The surface this binder covers is a stretch of β-strand and a neighbouring helix rich in hydrophobic side chains, with loops at the margins. It belongs to a SAICAR synthetase/ADE2 N-terminal domain-containing protein from Bilateria, and the sequence here may be just one domain of it.

Target sequence: MFGIKTHFIRKQDDKSFVARNCAMVPIEWVTRRIATGSFLKRNPGVNEGYRFCPPKLETFYKDDANHDPQWSTEQLIEAKLKCGSVTIGPEEVQIMLRTTRTVFEILEKAWASLNCSLIDMKVEYGVDLQTGVAHSSYPEAPVGL

The starting design, a 65-residue minibinder: DEVEVEDAGGGTNRLRVRLPFPVMKLELPVQRPVDPDDPEARRESRRELRRIAPRKVRRALAALQ

In silico complex, binder last:
Amino acid sequence: MFGIKTHFIRKQDDKSFVARNCAMVPIEWVTRRIATGSFLKRNPGVNEGYRFCPPKLETFYKDDANHDPQWSTEQLIEAKLKCGSVTIGPEEVQIMLRTTRTVFEILEKAWASLNCSLIDMKVEYGVDLQTGVAHSSYPEAPVGL
Amino acid sequence: DEVEVEDAGGGTNRLRVRLPFPVMKLELPVQRPVDPDDPEARRESRRELRRIAPRKVRRALAALQ
């Protein structure tokens, strides 16, 4: 009962840390550099280790009962998902797609500096229940990245 | 810790990162140059990742500001 509203982790100074109350968009936003795991199972003709240039973006609807089906961008827009007071339309989808791509590229470069490879990335976004603005680490900025 | 590290095999580790602001859940399979057939080396790699990953992820994402 307290889960969703207070699931933020408190750390660091542990003082008056404030957690935002967010409704999660029920989509997994995936960016892949290397073909592994579930991608290979869905695409039997692809060799393990195949490198996507540019990275491949995929979106999955979070529905455990139906094994998180892959949705196209068109299906995502047509679903008109409601998250808090916000309906996820074409503009919201584009913001999240661009943010996902940018975050992957930044993280990939960051890990490469340690001689590590980022295979893929899975992101989830939340919508602020008070403002209705979709939040990532970079809420409005991702549009102009 | 806000980072969970799971062995994904083949020298790959899957990081699950929860960021406090804004709400963003990241799942990051990161491959390190470690002998995949050496269990002790893989265990040390996971331990190192748990130690460094929170700062590395936060620092990299802060650069988006």
């Amino acid at each position: 009962m307290f889960g969703i509203k207070t699931h933020f982790i408190r750390k660091q100074d542990d003082k008056s840390f404030v957690a935002r109350n967010c409704a999660m968009v029920p989509i997994e936003w995936v960016t892949r550099r290397i073909a592994t795991g579930s991608f290979l199972k869905r695409n039997p003709g692809v060799n393990e280790g195949y490198r996507f240039c540019p990275p491949k973006l995929e979106t999955f609807y979070k529905d455990d009962a139906n094994h998180d089906p892959q949705w196209s961008t068109e299906q995502l827009i047509e679903a008109k998902l409601k998250c808090g007071s916000v309906t996820i339309g074409p503009e919201e989808v584009q913001i999240m797609l661009r943010t996902t791509r940018t975050v992957f590229e930044i993280l990939e470069k960051a890990w490469a500096s340690l001689n590590c490879s980022l295979i893929d990335m899975k992101v989830e976004y939340g919508v602020d229940l008070q403002t209705g603005v979709a939040h990532s680490s970079y809420p409005e900025a991702p549009v102009g990245l | 810790d806000e980072v969970e590290v799971e062995d994904a095999g083949g020298g790959t580790n899957r990081l699950r990162v929860r960021l406090p602001f804004p709400v963003m859940k990241l799942e990051l399979p990161v491959q390190r140059p470690v002998d995949p057939d050496d269990p002790e080396a893989r265990r040390e790699s996971r331990r190192e990742l748990r130690r460094i990953a929170p700062r590395k992820v936060r620092r990299a994402l802060a650069a988006l500001q």

Every structure and every effect on binding described here comes from computation rather than experiment. Each design makes swaps in the template, meaning the best binder so far.

The first design pairs Leu26→Arg with Glu27→Asp in the binder's third strand. The starting binder cannot be placed reliably on the target, so the old residues have no known partners. With these swaps, interaction is predicted to be disfavoured, and both are dropped. The placement remains uncertain, leaving no contacts to explain why.

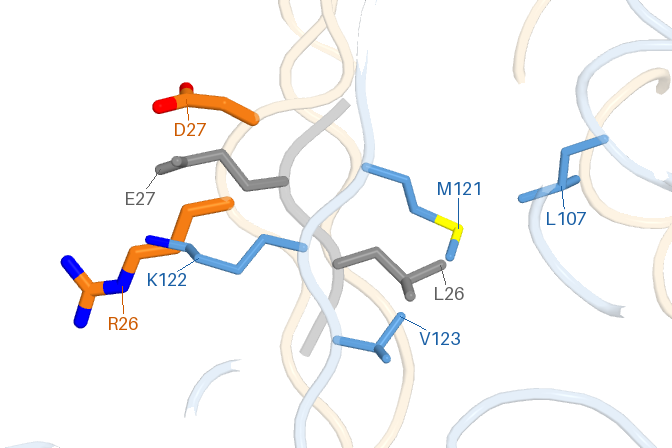
Leu26→Arg and Glu27→Asp, old side chains in gray and new in orange, with target Leu107, Met121, Lys122 and Val123 in blue. Each close-up shows one of several predicted models, with close polar atoms joined by dashes; the text follows the consensus of the predictions, so the two can differ.

Next come Arg18→Ser in the second strand and Leu64→Arg in the binder's helix, again with no known partners. This binder is a weaker predicted hit than the template, which stays. It too lacks a dependable binding position, so the cause is unclear.

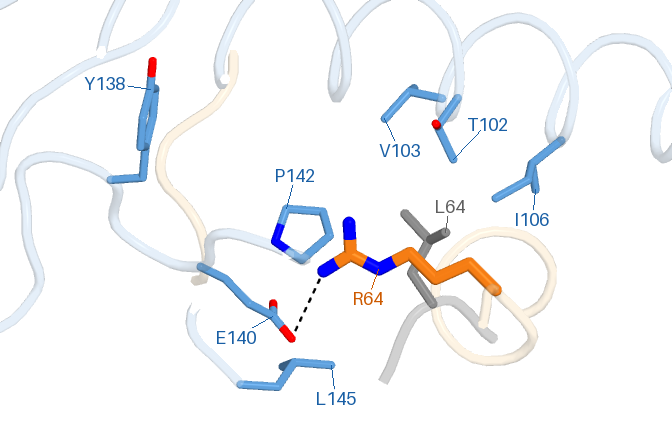
Leu64→Arg, with target Val103, Ile106 and Tyr138.

Val23→Ile, in a loop, arrives with Lys56→Phe, in the helix; what the old residues touch is likewise unknown. We'd expect binding to be stronger, and this becomes the template. The binder now has a credible placement, with Ile23 against target Tyr125 and Phe56 against Ala110, Trp111 and Leu114 of the target helix. An aromatic ring plausibly suits that greasy patch better than a charge, though neither swap is tested alone.

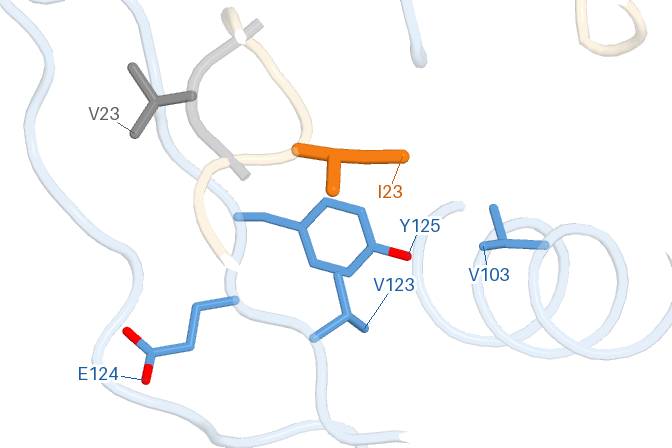
Val23→Ile, with the old binder laid onto the new pose, beside target Val123, Glu124 and Tyr125.

Leu28→Met changes a third-strand residue that rests on target Leu107, Leu118 and Met121. Interaction is predicted to be strongly favoured, and the swap is kept. Met28 trades Leu107 for target Trp111, while binder Phe21 leaves target His7 and gains Val133 and Ala134. Methionine's longer, flexible chain may reach the tryptophan ring more easily than branched leucine.

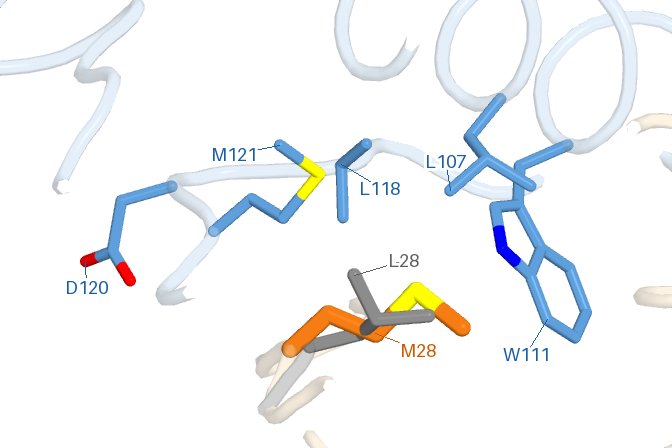
Leu28→Met, with target Leu107, Trp111, Leu118 and Met121.

Phe21→Pro alters a loop residue touching target Arg20, Cys22, Gly126 through Asp128, and Val133 through His135. The result is a weaker predicted hit, so phenylalanine stays. Proline reaches only target Cys22, and binder Leu64 loses target Tyr138. The small ring probably cannot cover so broad a patch.

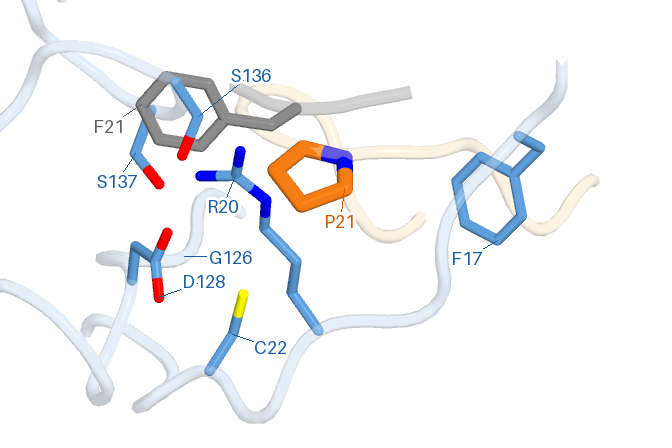
Phe21→Pro, with target Arg20, Cys22, Gly126 and Asp128.

Met24→Arg and Met28→Tyr both fall in the third strand. Binder Met24 lies against the target's Cys22, Met24, Tyr125 and Gly126, with a backbone hydrogen bond to Glu124; binder Met28 meets Trp111, Leu118 and Met121. We'd expect binding to be far weaker, and the template stands. Arg24 loses Tyr125 and Gly126, and binder Phe21 loses target Arg20 and Val133, although Tyr28 adds Leu107 and a hydrogen bond to Trp111. Charge in a largely nonpolar site could be responsible, as could tyrosine's bulk.

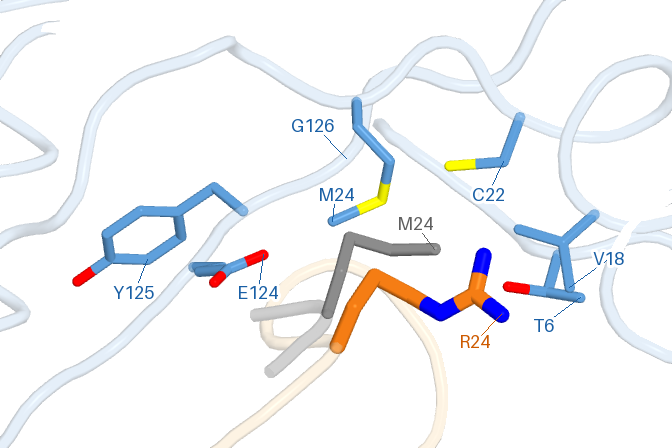
Met24→Arg, with the target's Cys22, Met24, Tyr125 and Gly126.

Another design combines Ile23→Arg with Val30→Met. Ile23 touches target Tyr125, and Val30, in the third strand, touches target Trp111 and Cys116. Interaction is predicted to be strongly disfavoured, so neither is kept. Arg23 exchanges its packing for a backbone hydrogen bond to Gly126, and Met30 adds Leu118. But the binder shifts, and its Phe21 loses Gly126 through Asp128, which may outweigh those gains.

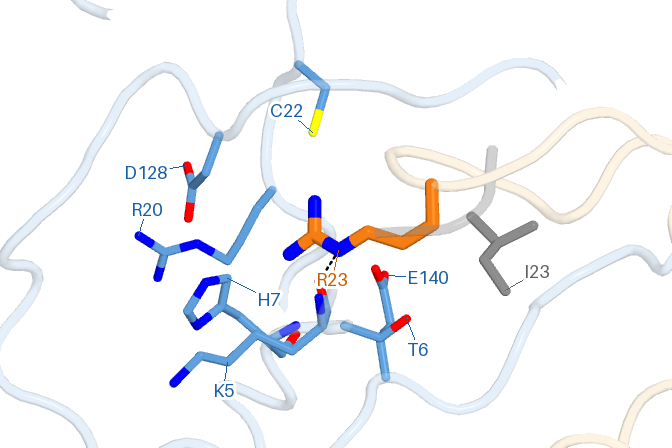
Ile23→Arg, with target His7, Arg20, Cys22 and Asp128.

Pro29→Asn changes a third-strand residue that leans on target Asp120 and shares a backbone hydrogen bond with Ile119. This binder is a stronger predicted hit and becomes the template. Asn29 keeps those contacts and adds backbone and side-chain hydrogen bonds to Asp120, though some packing on the target's loops is lost elsewhere. Proline has no backbone NH, so replacing it likely lets the strands pair more fully.

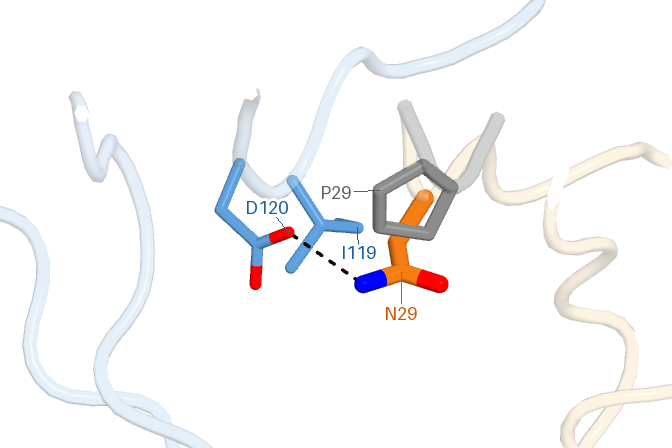
Pro29→Asn, with target Ile119 and Asp120.

Met24→Phe revisits the methionine nestled among the target's Cys22, Met24, Tyr125 and Gly126. We'd expect weaker binding than the template's, so methionine remains. The backbone bond to Glu124 survives, but the ring rests only on the target's Met24. A rigid side chain seems less able to follow this surface.

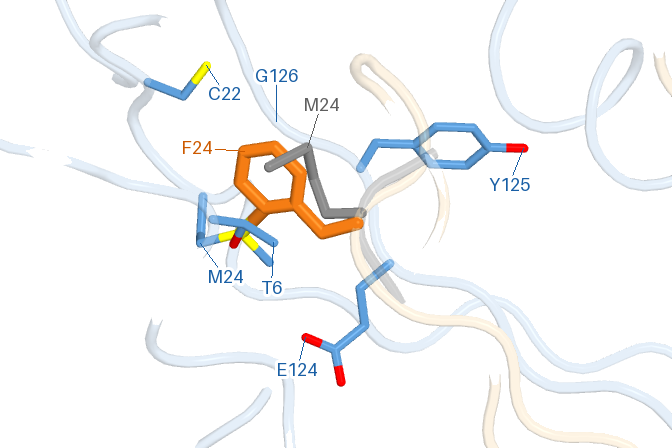
Met24→Phe, with the target's Cys22, Met24, Tyr125 and Gly126.

Glu27→Leu replaces a residue that meets target Lys122 through packing, a backbone hydrogen bond and a salt bridge. Interaction is predicted to be essentially unaffected, and the template keeps glutamate. Leucine gives up only the salt bridge, suggesting that the charge pair is dispensable.

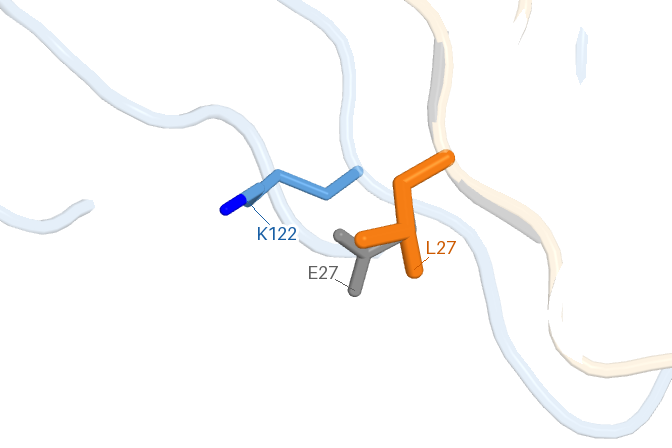
Glu27→Leu, with target Lys122.

Leu26→Phe changes the neighbour that sits on target Leu107 and Met121. This is a far weaker predicted hit and is set aside. Phe26 touches Val103, Met121 and Val123, the binder shifts, and its Phe21 loses target Cys22, Gly126 and Val127. The ring is probably too large to fit without displacing the binder.

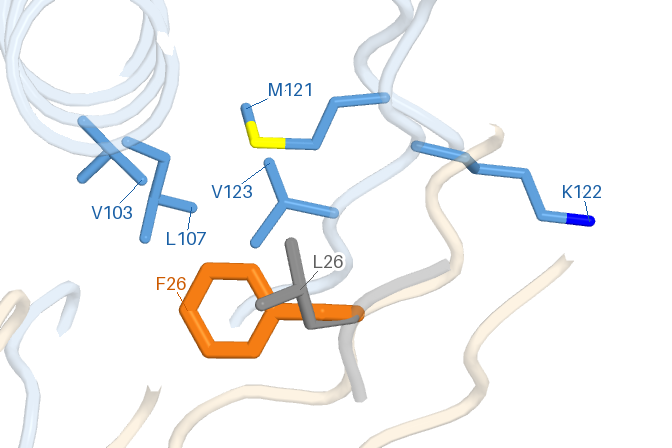
Leu26→Phe, with target Val103, Leu107, Met121 and Val123.

Glu27→Trp returns to the partner of target Lys122. We'd expect binding to be weaker, so the template is unchanged. Tryptophan retains the packing and backbone bond but not the salt bridge. Leucine does the same at no apparent cost, so the contacts don't explain the difference.

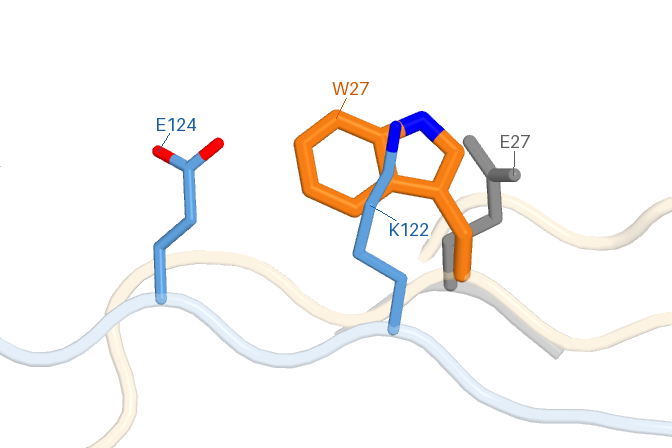
Glu27→Trp, with target Lys122 and Glu124.

Lys25→Arg and Gln31→Arg lie toward opposite ends of the third strand. Lys25 touches target Glu124, bonds to its backbone and sits near the like charge of target Lys62; Gln31 touches target Ile119 and bonds to Ser117's backbone. Interaction is predicted to be favoured, and both swaps carry forward. Arg25 adds a salt bridge to Glu124 and contact with the target's Met24, while Arg31 keeps glutamine's partners. Binder Phe21 also regains Val133, and Ile23 reaches Val123. The salt bridge is a plausible cause, but the swaps cannot be credited separately.

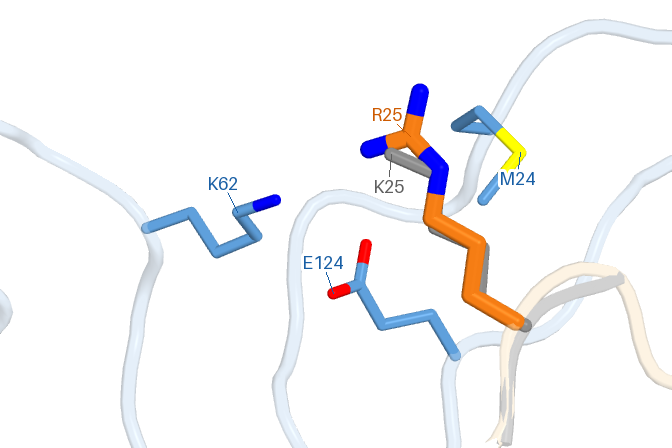
Lys25→Arg, with the target's Met24, Lys62 and Glu124.

Met24→Tyr again changes the residue lying against the target's Cys22, Met24, Tyr125 and Gly126. The binder is a weaker predicted hit and is not adopted. Tyrosine holds the backbone bond but, like phenylalanine, loses target Cys22 and Gly126. The site appears to prefer a slender, flexible, nonpolar chain.

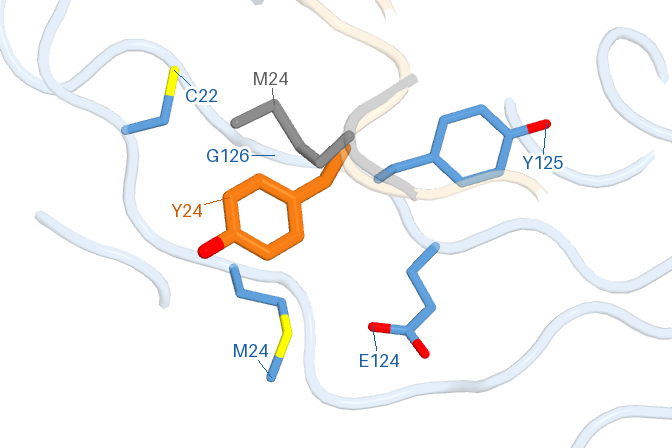
Met24→Tyr, with the target's Cys22, Met24, Tyr125 and Gly126.

Val34→Ile alters a loop residue with no lasting contact to the target. We'd expect stronger binding, and isoleucine joins the template. It has no consistent partner either, so the contacts leave this gain unexplained.

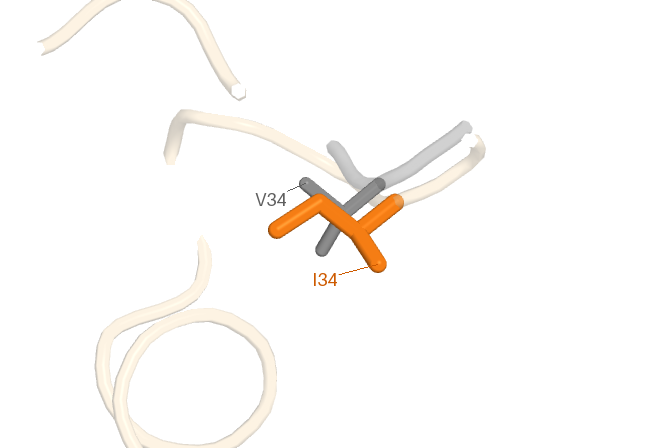
Val34→Ile, with no target residue close enough to draw.

Gln65→Asn shortens the binder's C-terminal side chain, which only grazes target Tyr138. Predicted interaction is about the same, and glutamine stays. Asparagine makes no persistent contact, so that light touch probably matters little.

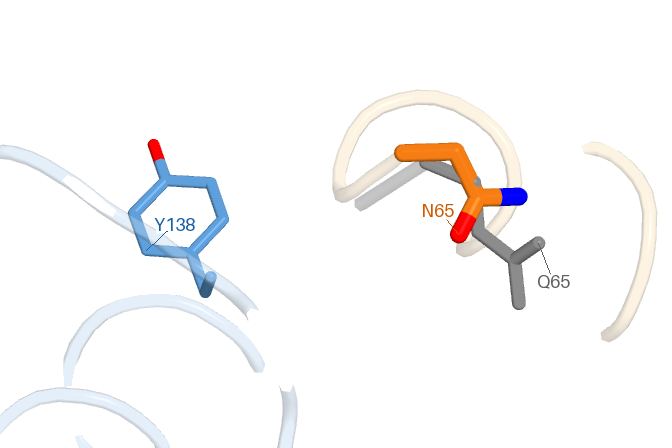
Gln65→Asn, with target Tyr138.

Leu26→Val trims the side chain resting on target Leu107 and Met121. It is a comparable predicted hit, and the template keeps leucine. Valine trades Leu107 for Val123, while binder Leu61 picks up target Ile106. A smaller aliphatic residue apparently fits where an aromatic ring struggles.

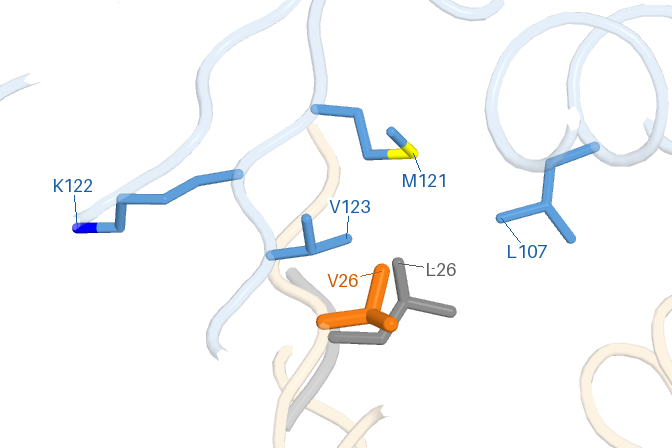
Leu26→Val, with target Leu107, Met121 and Val123.

The best design overall carries Val23→Ile, Lys25→Arg, Leu28→Met, Pro29→Asn, Gln31→Arg, Val34→Ile and Lys56→Phe. Its predicted binding is far better than the starting design's, and its interface is modelled with confidence.

Its sequence: DEVEVEDAGGGTNRLRVRLPFPIMRLEMNVRRPIDPDDPEARRESRRELRRIAPRFVRRALAALQ

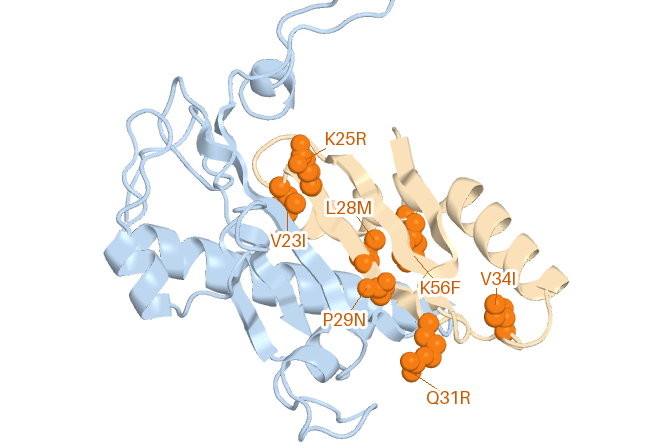
The whole final complex, target in pale blue and binder in pale orange, with side chains that differ from the start as orange spheres.

For this target, the predictions favour a binder strand, here positions 24 to 31, that pairs its backbone along target Ser117 to Glu124. Asparagine serves that pairing better than proline at 29. The strand's nonpolar face does best with methionine at 24 and 28 and leucine or valine at 26. Arginines at 25 and 31 are favoured as a pair, the former reaching target Glu124, while 27 accepts glutamate or leucine.

Around the strand, the predictions favour hydrophobic cover: binder Phe21 across its broad patch, Ile23 on target Tyr125, and binder Phe56 on the helix around target Trp111, the latter two tested only together. Isoleucine at 34 helps for no visible reason. They disfavour proline at 21, aromatic rings at 24 or 26, and tryptophan at 27. Arginine at 23, 24 or 26 also looks worth avoiding, though each appears only alongside another swap.